Side-chain choices for a nanobody against a Bacteroidota ferredoxin

The surface this nanobody covers on its target, a ferredoxin from Bacteroidota, consists of a strand, a short helix and neighbouring loops. Hydrophobic side chains lie there among acidic ones, with an asparagine and an arginine close by.

Target sequence: MIHITVEDRTGSVETIEIPEDINLSLMEVLKASEYNILATCGGMALCATCHVEVLSGMERLHEASDDELNMLDTLPDADENSRLACQIRLNEQLDGLHIKIKGSLD

Starting nanobody sequence: EVQLVESGGGLVQPGGSLTLSCAASGFTVIDNPVAWYRQAPGKKRELVAGIYIGGPTEYMDSVKGRFTISRDNAKNSVYLQMNSLRAEDTAVYYCATVEARSKEFTFVWGQGTLVTVSS

The two are predicted to dock like this:
Amino acid sequence: MIHITVEDRTGSVETIEIPEDINLSLMEVLKASEYNILATCGGMALCATCHVEVLSGMERLHEASDDELNMLDTLPDADENSRLACQIRLNEQLDGLHIKIKGSLD
Amino acid sequence: EVQLVESGGGLVQPGGSLTLSCAASGFTVIDNPVAWYRQAPGKKRELVAGIYIGGPTEYMDSVKGRFTISRDNAKNSVYLQMNSLRAEDTAVYYCATVEARSKEFTFVWGQGTLVTVSS
Repeated sequence: MIHITVEDRTGSVETIEIPEDINLSLMEVLKASEYNILATCGGMALCATCHVEVLSGMERLHEASDDELNMLDTLPDADENSRLACQIRLNEQLDGLHIKIKGSLD
Repeated sequence: EVQLVESGGGLVQPGGSLTLSCAASGFTVIDNPVAWYRQAPGKKRELVAGIYIGGPTEYMDSVKGRFTISRDNAKNSVYLQMNSLRAEDTAVYYCATVEARSKEFTFVWGQGTLVTVSS
């Protein structure tokens, strides 16, 4: 099981449990867990609605692609801990990841 | 009730082809991830090919270029086209989806369909 800790926009913190060999991105997990993520880009890194801040576990993630970095550069609230959830595919190394939801609801 | 029923397995010679089908009920394949897994005797179950909700596909390295996953939203089904089959592809093939409940995700498995690749 992969355990991901999520802080929502209200500051509520909960842990999501996900099976290891699953074909989901973090965006899909957050959306299915009803965290109010629009994800209008469908996973193509074309929009900012799946923006998250990585509070702990950044070292466990793939480096962001140029497309992801370009999108993050357009966001006024992005920093060095920012990722797009649609670009983070789940695997066993993500166990213990802690993120905060940042994406716009519009 | 969420259910998945695999079909299309059988005996095939190396280099041959098979198409596996996965009929889904209790959920829609357009709104839920579906993947094919396989388990050979004495080995762990492994992800073979998956289709993400948004449509992107993913394949294990050893099947890239030989296997194709697809879905038919009208028939609520997912398919695995297997070409250029090899002896190491022999396994029971399962389709699976996940259910989310109270922020917990669990697999829902089909019963499996046997594929045997042998001369």

All structures and mutation effects here are inferred from computation, not measured. Numbering runs sequentially along each chain and follows no antibody scheme.

At the start, the binder's CDR3 loop lies against the target's strand (Glu14 to Ile18) and helix (Val29, Ala32), while CDR2 meets target Asn23, Leu24, Glu28 and Arg89. Each design mutates the best design so far, and its mutations are carried forward only if it ranks higher.

1. Gly50Ser in CDR2 is paired with Lys103Asn in CDR3. Gly50 only grazes target Asn23, whereas Lys103 rests on target Ile16 and Tyr35 and forms a salt bridge with Glu14. The pair seems to do little to predicted binding and is not kept. The variant cannot be placed reliably on the target, so contacts offer no explanation.

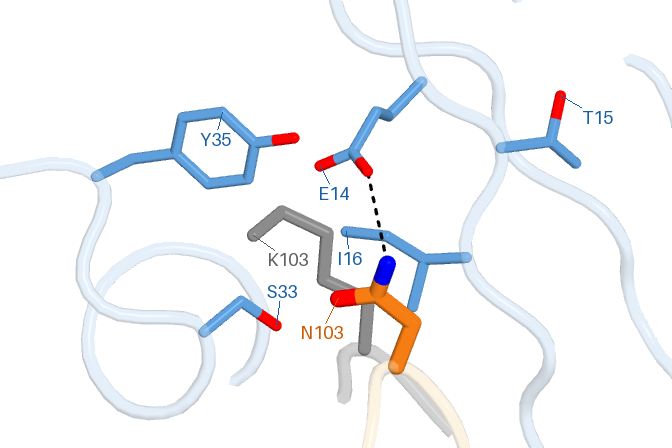
Lys103Asn near target Glu14, Ile16 and Tyr35, with the old side chain gray, the new one orange and target residues blue. Here and below, any dashes link polar atoms that lie close in one sampled model; a bond that most other predictions lack is treated as absent in the text.

2. Pro56Val replaces a CDR2 proline that just brushes target Arg89. The variant is predicted to engage the target far more strongly than the start and becomes the best design so far. Valine also only brushes Arg89, but binder Gly54 gains a backbone hydrogen bond with target Gly42, and binder Glu58 a hydrogen bond to target Asn23. Proline restricts the backbone, so its removal probably lets the loop settle more favorably.

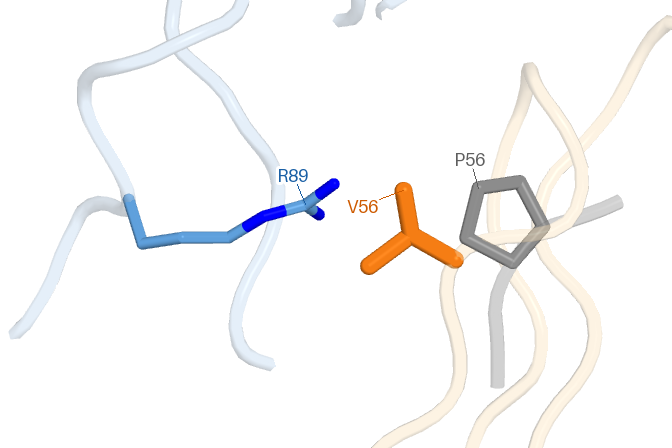
Pro56Val beside target Arg89.

3. Tyr52Asn replaces a CDR2 residue that lies against target Ile22, Asn23, Leu24, Glu28 and Arg89 and hydrogen-bonds to the Asn23 backbone. In predicted binding, the best design so far holds a large advantage. Asparagine scarcely reaches target Glu28 and Gly42, and binder Glu58 trades its bond to target Asn23 for a salt bridge with Arg89. A small amide apparently cannot cover the same surface as the ring.

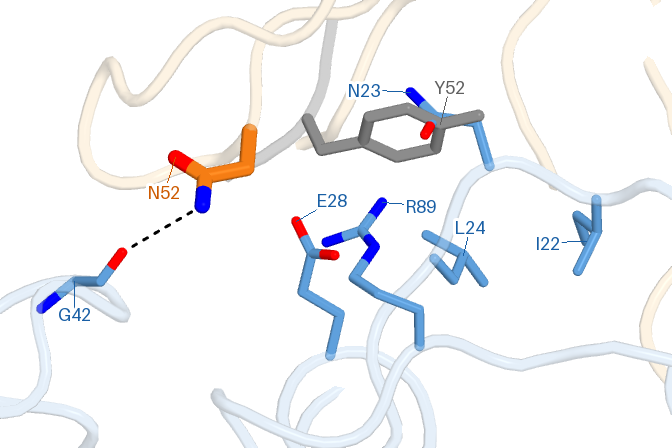
Tyr52Asn among target Asn23, Glu28, Gly42 and Arg89.

4. Phe107Tyr adds a hydroxyl to a CDR3 ring resting on target Pro19, Asp21 and Ile22. As modelled, this leaves the nanobody much worse at binding, and Phe107 stays. No dependable complex emerges. The hydroxyl may lack room or a hydrogen-bonding partner.

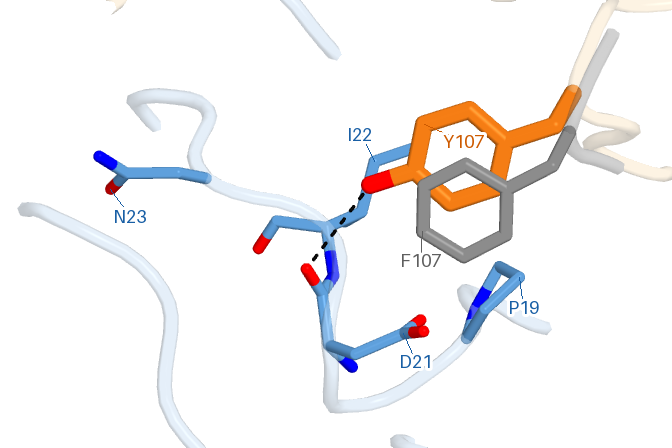
Phe107Tyr near target Pro19, Asp21 and Ile22.

5. Phe105Thr alters a CDR3 residue that contacts target Ile16, Ile18, Leu24, Val29 and Ala32, and whose backbone hydrogen-bonds to that of target Glu17. The computed verdict is a severely impaired binder, which is dropped. Its placement is uncertain, but a small polar side chain is plausibly a poor match for this hydrophobic patch.

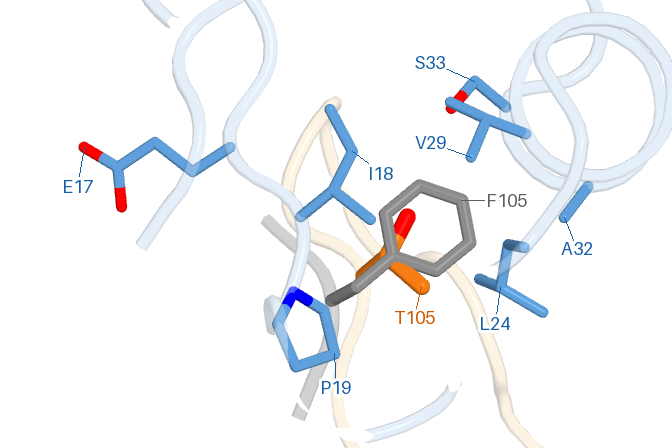
Phe105Thr among target Ile18, Leu24, Val29 and Ala32.

6. Tyr52Val puts a branched hydrocarbon in place of the ring that spans target Ile22 to Leu24, Glu28 and Arg89. There is reason to expect much weaker binding, so tyrosine stays. Valine retains only target Asn23 and Glu28 and cannot supply the hydroxyl's hydrogen bonding. Hydrophobicity alone seems insufficient here.

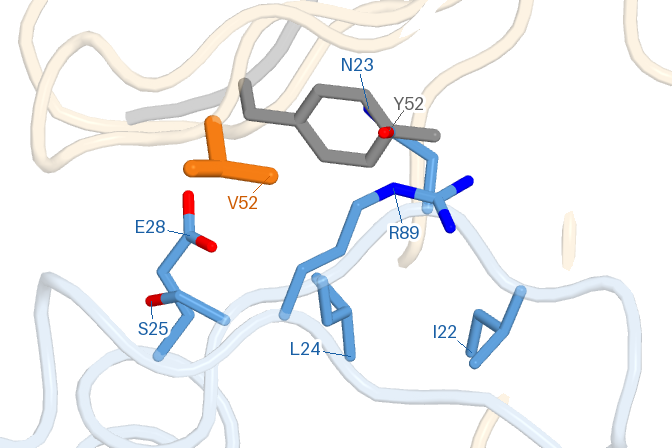
Tyr52Val among target Ile22, Asn23, Leu24 and Glu28.

7. Tyr52Lys replaces the same ring, which touches both acidic Glu28 and basic Arg89 on the target, with a long, positively charged chain. The mutation seems to hurt predicted binding badly and is discarded. No trustworthy arrangement is found. Length and charge probably cannot substitute for a flat, rigid face.

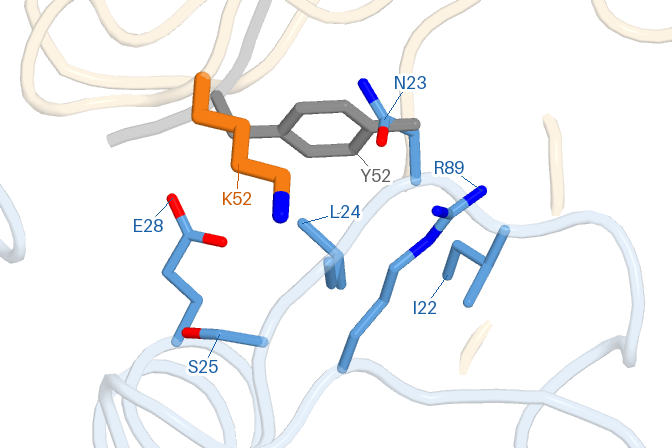
Tyr52Lys near target Asn23, Glu28 and Arg89.

8. Glu104Ile changes a CDR3 glutamate lying close to target Glu17. The variant is predicted to engage the target more strongly and becomes the best design so far, carrying Val56 and Ile104. Isoleucine packs against Glu17, as binder Phe105 now does too. The likely benefit is that repulsion between like charges gives way to close contact.

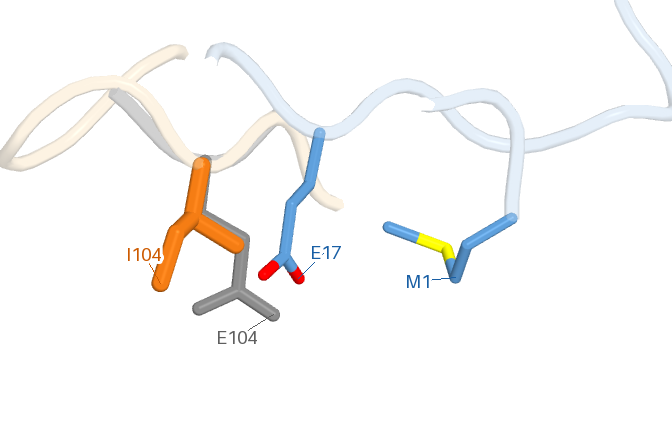
Glu104Ile beside target Met1 and Glu17.

9. Phe107Pro removes the aromatic ring from target Pro19, Asp21 and Ile22. The predicted advantage goes to the best design so far by a wide margin. Proline still meets Pro19 and Ile22 but loses Asp21. Binder Tyr52 also loses target Ile22, Leu24 and its bond to the Asn23 backbone, despite gaining another bond to that residue. The damage may therefore spread beyond the mutated site.

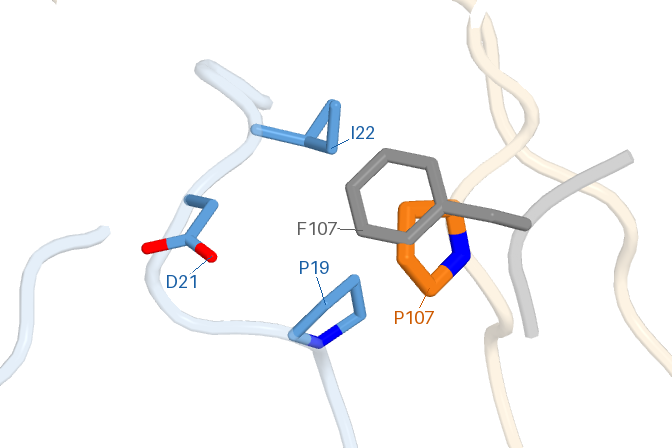
Phe107Pro near target Pro19, Asp21 and Ile22.

10. Tyr52Thr and Phe107Glu together replace rings that cover the target loop from Pro19 to Leu24. In the model, the nanobody appears far worse at binding, and neither mutation is kept. The complex is too uncertain to read. A glutamate near target Asp21 could be repelled, but this design cannot apportion the loss.

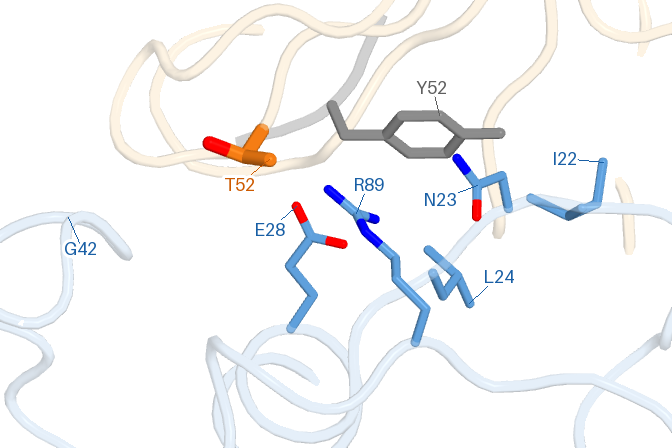
Tyr52Thr among target Ile22, Asn23, Glu28 and Arg89.

11. Ile104Phe and Phe105Tyr enlarge adjacent residues, the first touching target Glu17 and the second filling the hydrophobic patch between strand and helix. The computed verdict is a greatly impaired binder, and both are set aside. With no reliable structure, crowding and burial of a hydroxyl are only possibilities.

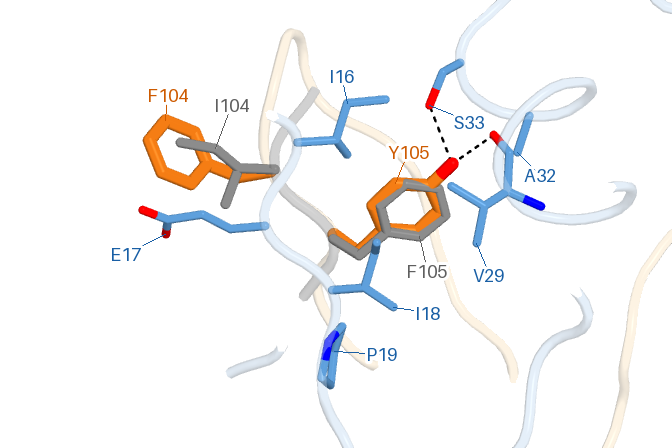
Ile104Phe and Phe105Tyr near target Ile16, Glu17, Val29 and Ala32.

12. Tyr52Ala and Ile104Val trim the ring lying across target Asn23 and its neighbours, and the side chain on target Glu17. Much weaker binding is to be expected, so the pair is dropped. Valine keeps the Glu17 contact, but alanine hardly reaches target Glu28, and binder Ile53 loses target Met27 and Glu28. The contacts cast suspicion on position 52 without isolating it.

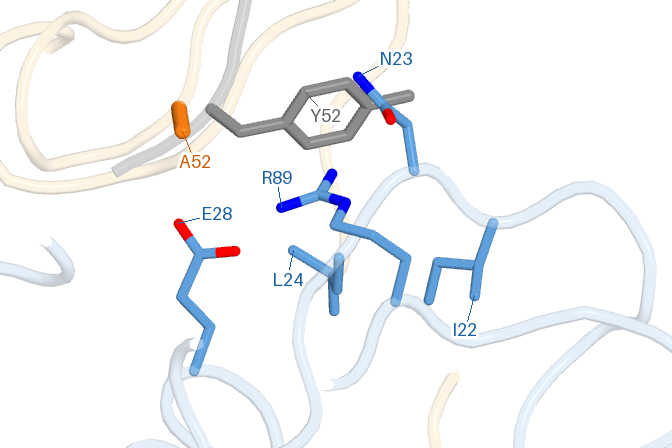
Tyr52Ala among target Asn23, Leu24, Glu28 and Arg89.

13. Tyr52Thr, now alone, replaces the ring that hydrogen-bonds to the target's Asn23 backbone. It seems to hurt predicted binding greatly and is not kept. Threonine merely skims target Glu28 and Arg89, and binder Ile53 loses target Met27. Lost coverage is the likely cause, and this mutation could by itself account for a large drop in design 10.

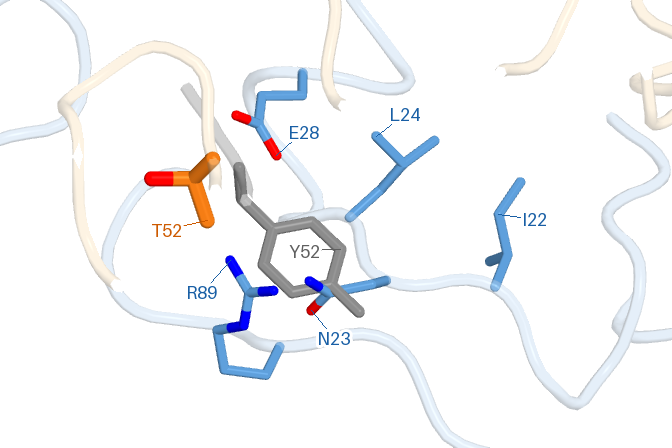
Tyr52Thr near target Asn23, Leu24, Glu28 and Arg89.

14. Ile104Thr and Phe105Tyr bring hydroxyls to the residues on target Glu17 and the hydrophobic patch. The variant is predicted to engage the target far less strongly, and both are discarded. Yet threonine hydrogen-bonds to target Glu17, and tyrosine to target Ser33 and the Val29 backbone. Meanwhile, position 105 loses target Leu24, and binder Lys103 loses target Tyr35 and its bond to the Ser33 backbone. The new bonds may not repay the cost of taking polar groups out of water.

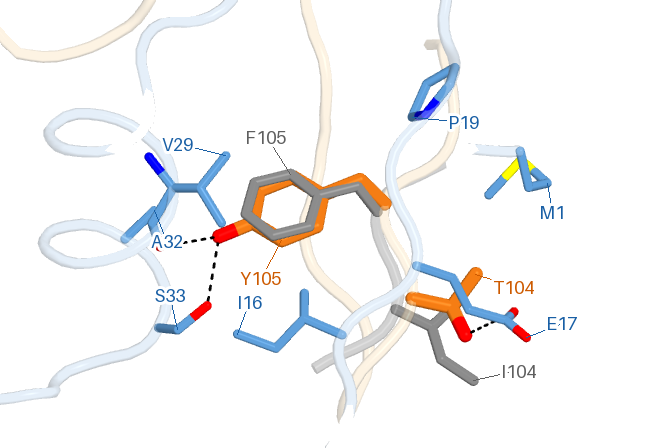
Ile104Thr and Phe105Tyr near target Glu17, Val29 and Ser33.

15. Lys103Leu and Phe105Leu replace the lysine paired with target Glu14 and the ring in the hydrophobic patch. Against the best design so far, predicted binding is roughly a tie, so neither is adopted. Leu103 lies on target Glu14 and Ile16, Leu105 on target Ile18 and Val29, and both keep backbone hydrogen bonds with target Glu17. In this combination, nonpolar packing and backbone pairing appear sufficient.

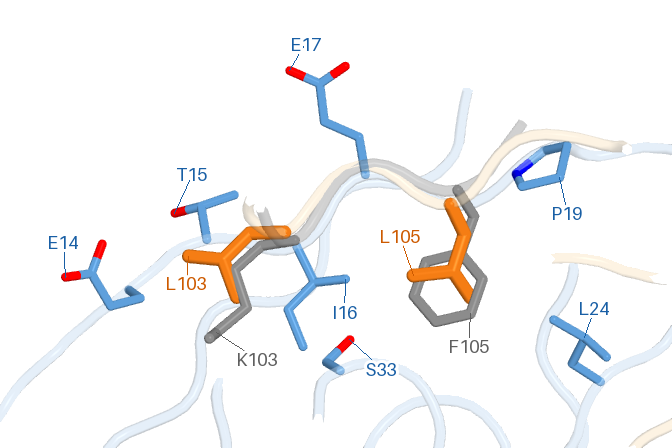
Lys103Leu and Phe105Leu near target Glu14, Ile16 and Glu17.

16. Ile104Val alone shortens the side chain resting on target Glu17. As modelled, the nanobody binds about as well as before, and Ile104 stays. Valine makes the same contact, which suggests that the extra carbon matters little and that Tyr52Ala drives the loss in design 12.

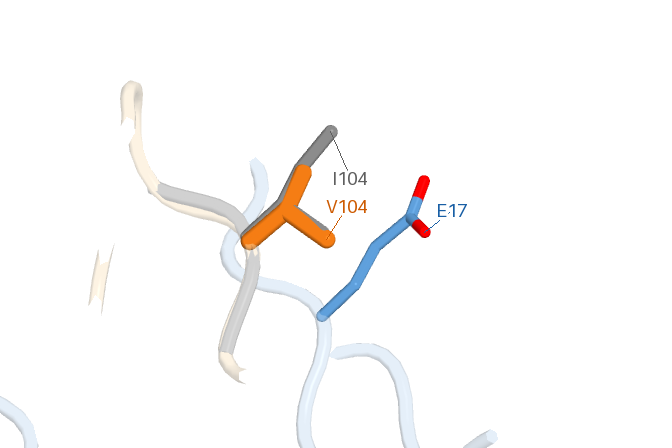
Ile104Val beside target Glu17.

17. Glu58Ser shortens a CDR2 residue that touches and hydrogen-bonds to target Asn23, while Ala100Tyr enlarges a CDR3 residue that just reaches target Ala32. There is reason to expect stronger binding, and both join the best design so far. Tyr100 lies on target Ser33 and Glu34 and hydrogen-bonds to Glu34, whereas Ser58 only grazes Asn23. Binder Tyr52 moves its hydrogen bond to the target's Ile22 backbone, and binder Lys103 loses its salt bridge with target Glu14. Wider coverage and less negative charge may both suit this acidic target, but the two effects are not separated.

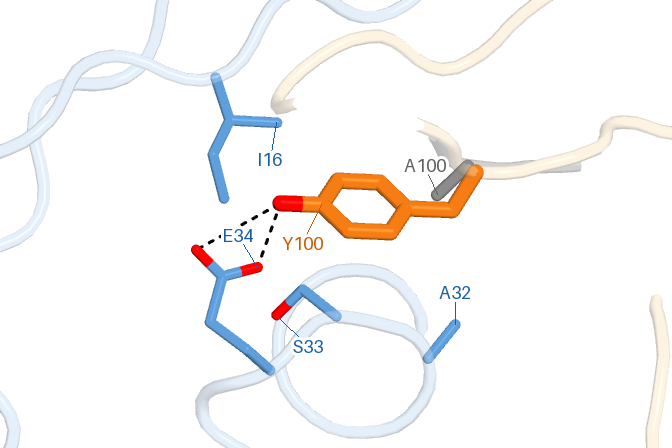
Ala100Tyr near target Ala32, Ser33 and Glu34.

18. Phe105Val shrinks the side chain now touching target Ile16, Ile18, Val29 and Ala32. The computed verdict is an impaired binder, so phenylalanine stays. Valine keeps the backbone bond with target Glu17 and touches Ile18 and Pro19, but no longer reaches the helix. It is probably too short, since the leucine in design 15 still reaches Val29.

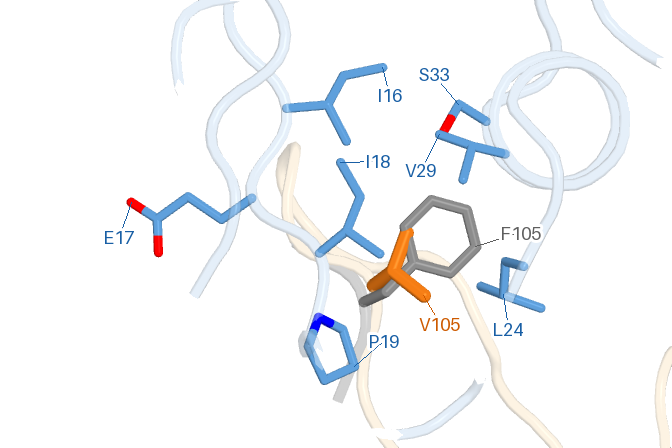
Phe105Val among target Ile16, Ile18, Pro19 and Val29.

19. Glu99Val removes a charge from a CDR3 position with no consistent target contact. The mutation seems to do essentially nothing to predicted binding and is not kept. Valine finds no lasting partner either, which probably explains the indifference.

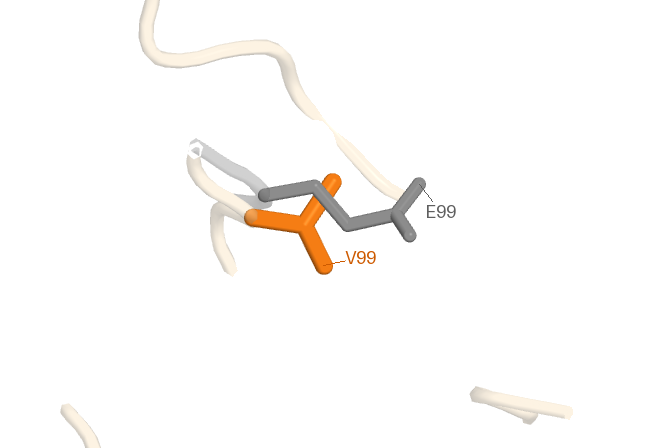
Glu99Val, with no target residue close enough to be drawn.

The best overall is design 17, which carries Pro56Val, Glu58Ser, Ala100Tyr and Glu104Ile. It ranks far above the start in predicted binding, and its interface is modelled with confidence.

Final nanobody sequence: EVQLVESGGGLVQPGGSLTLSCAASGFTVIDNPVAWYRQAPGKKRELVAGIYIGGVTSYMDSVKGRFTISRDNAKNSVYLQMNSLRAEDTAVYYCATVEYRSKIFTFVWGQGTLVTVSS

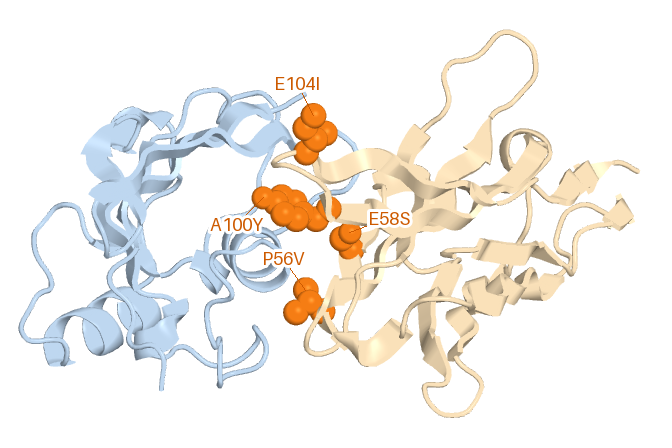
The whole final complex, with the target pale blue, the binder pale orange and the side chains that differ from the start as orange spheres.

The predictions favor an interface built on binder Tyr52, Phe105 and Phe107. Position 52 calls for tyrosine, which spans the target's Asn23 loop, Glu28 and Arg89 and hydrogen-bonds to the loop's backbone. Every replacement tried, none of them aromatic, fares far worse. Position 107 prefers phenylalanine against target Pro19 and Ile22, tolerating neither tyrosine nor proline. Position 105 favors a nonpolar side chain long enough to reach from the target's strand to its helix: phenylalanine, or perhaps leucine, which is tested only alongside Lys103Leu.

Around this core, the predictions favor valine over proline at binder position 56, where it touches target Met44 in the final complex, and isoleucine or valine at 104. They also favor Tyr100 together with Ser58, while positions 99 and 103 appear more permissive. They argue against an acid facing target Glu17, against short or hydroxyl-bearing side chains in the hydrophobic patch, and against assuming that added hydrogen bonds make a better binder.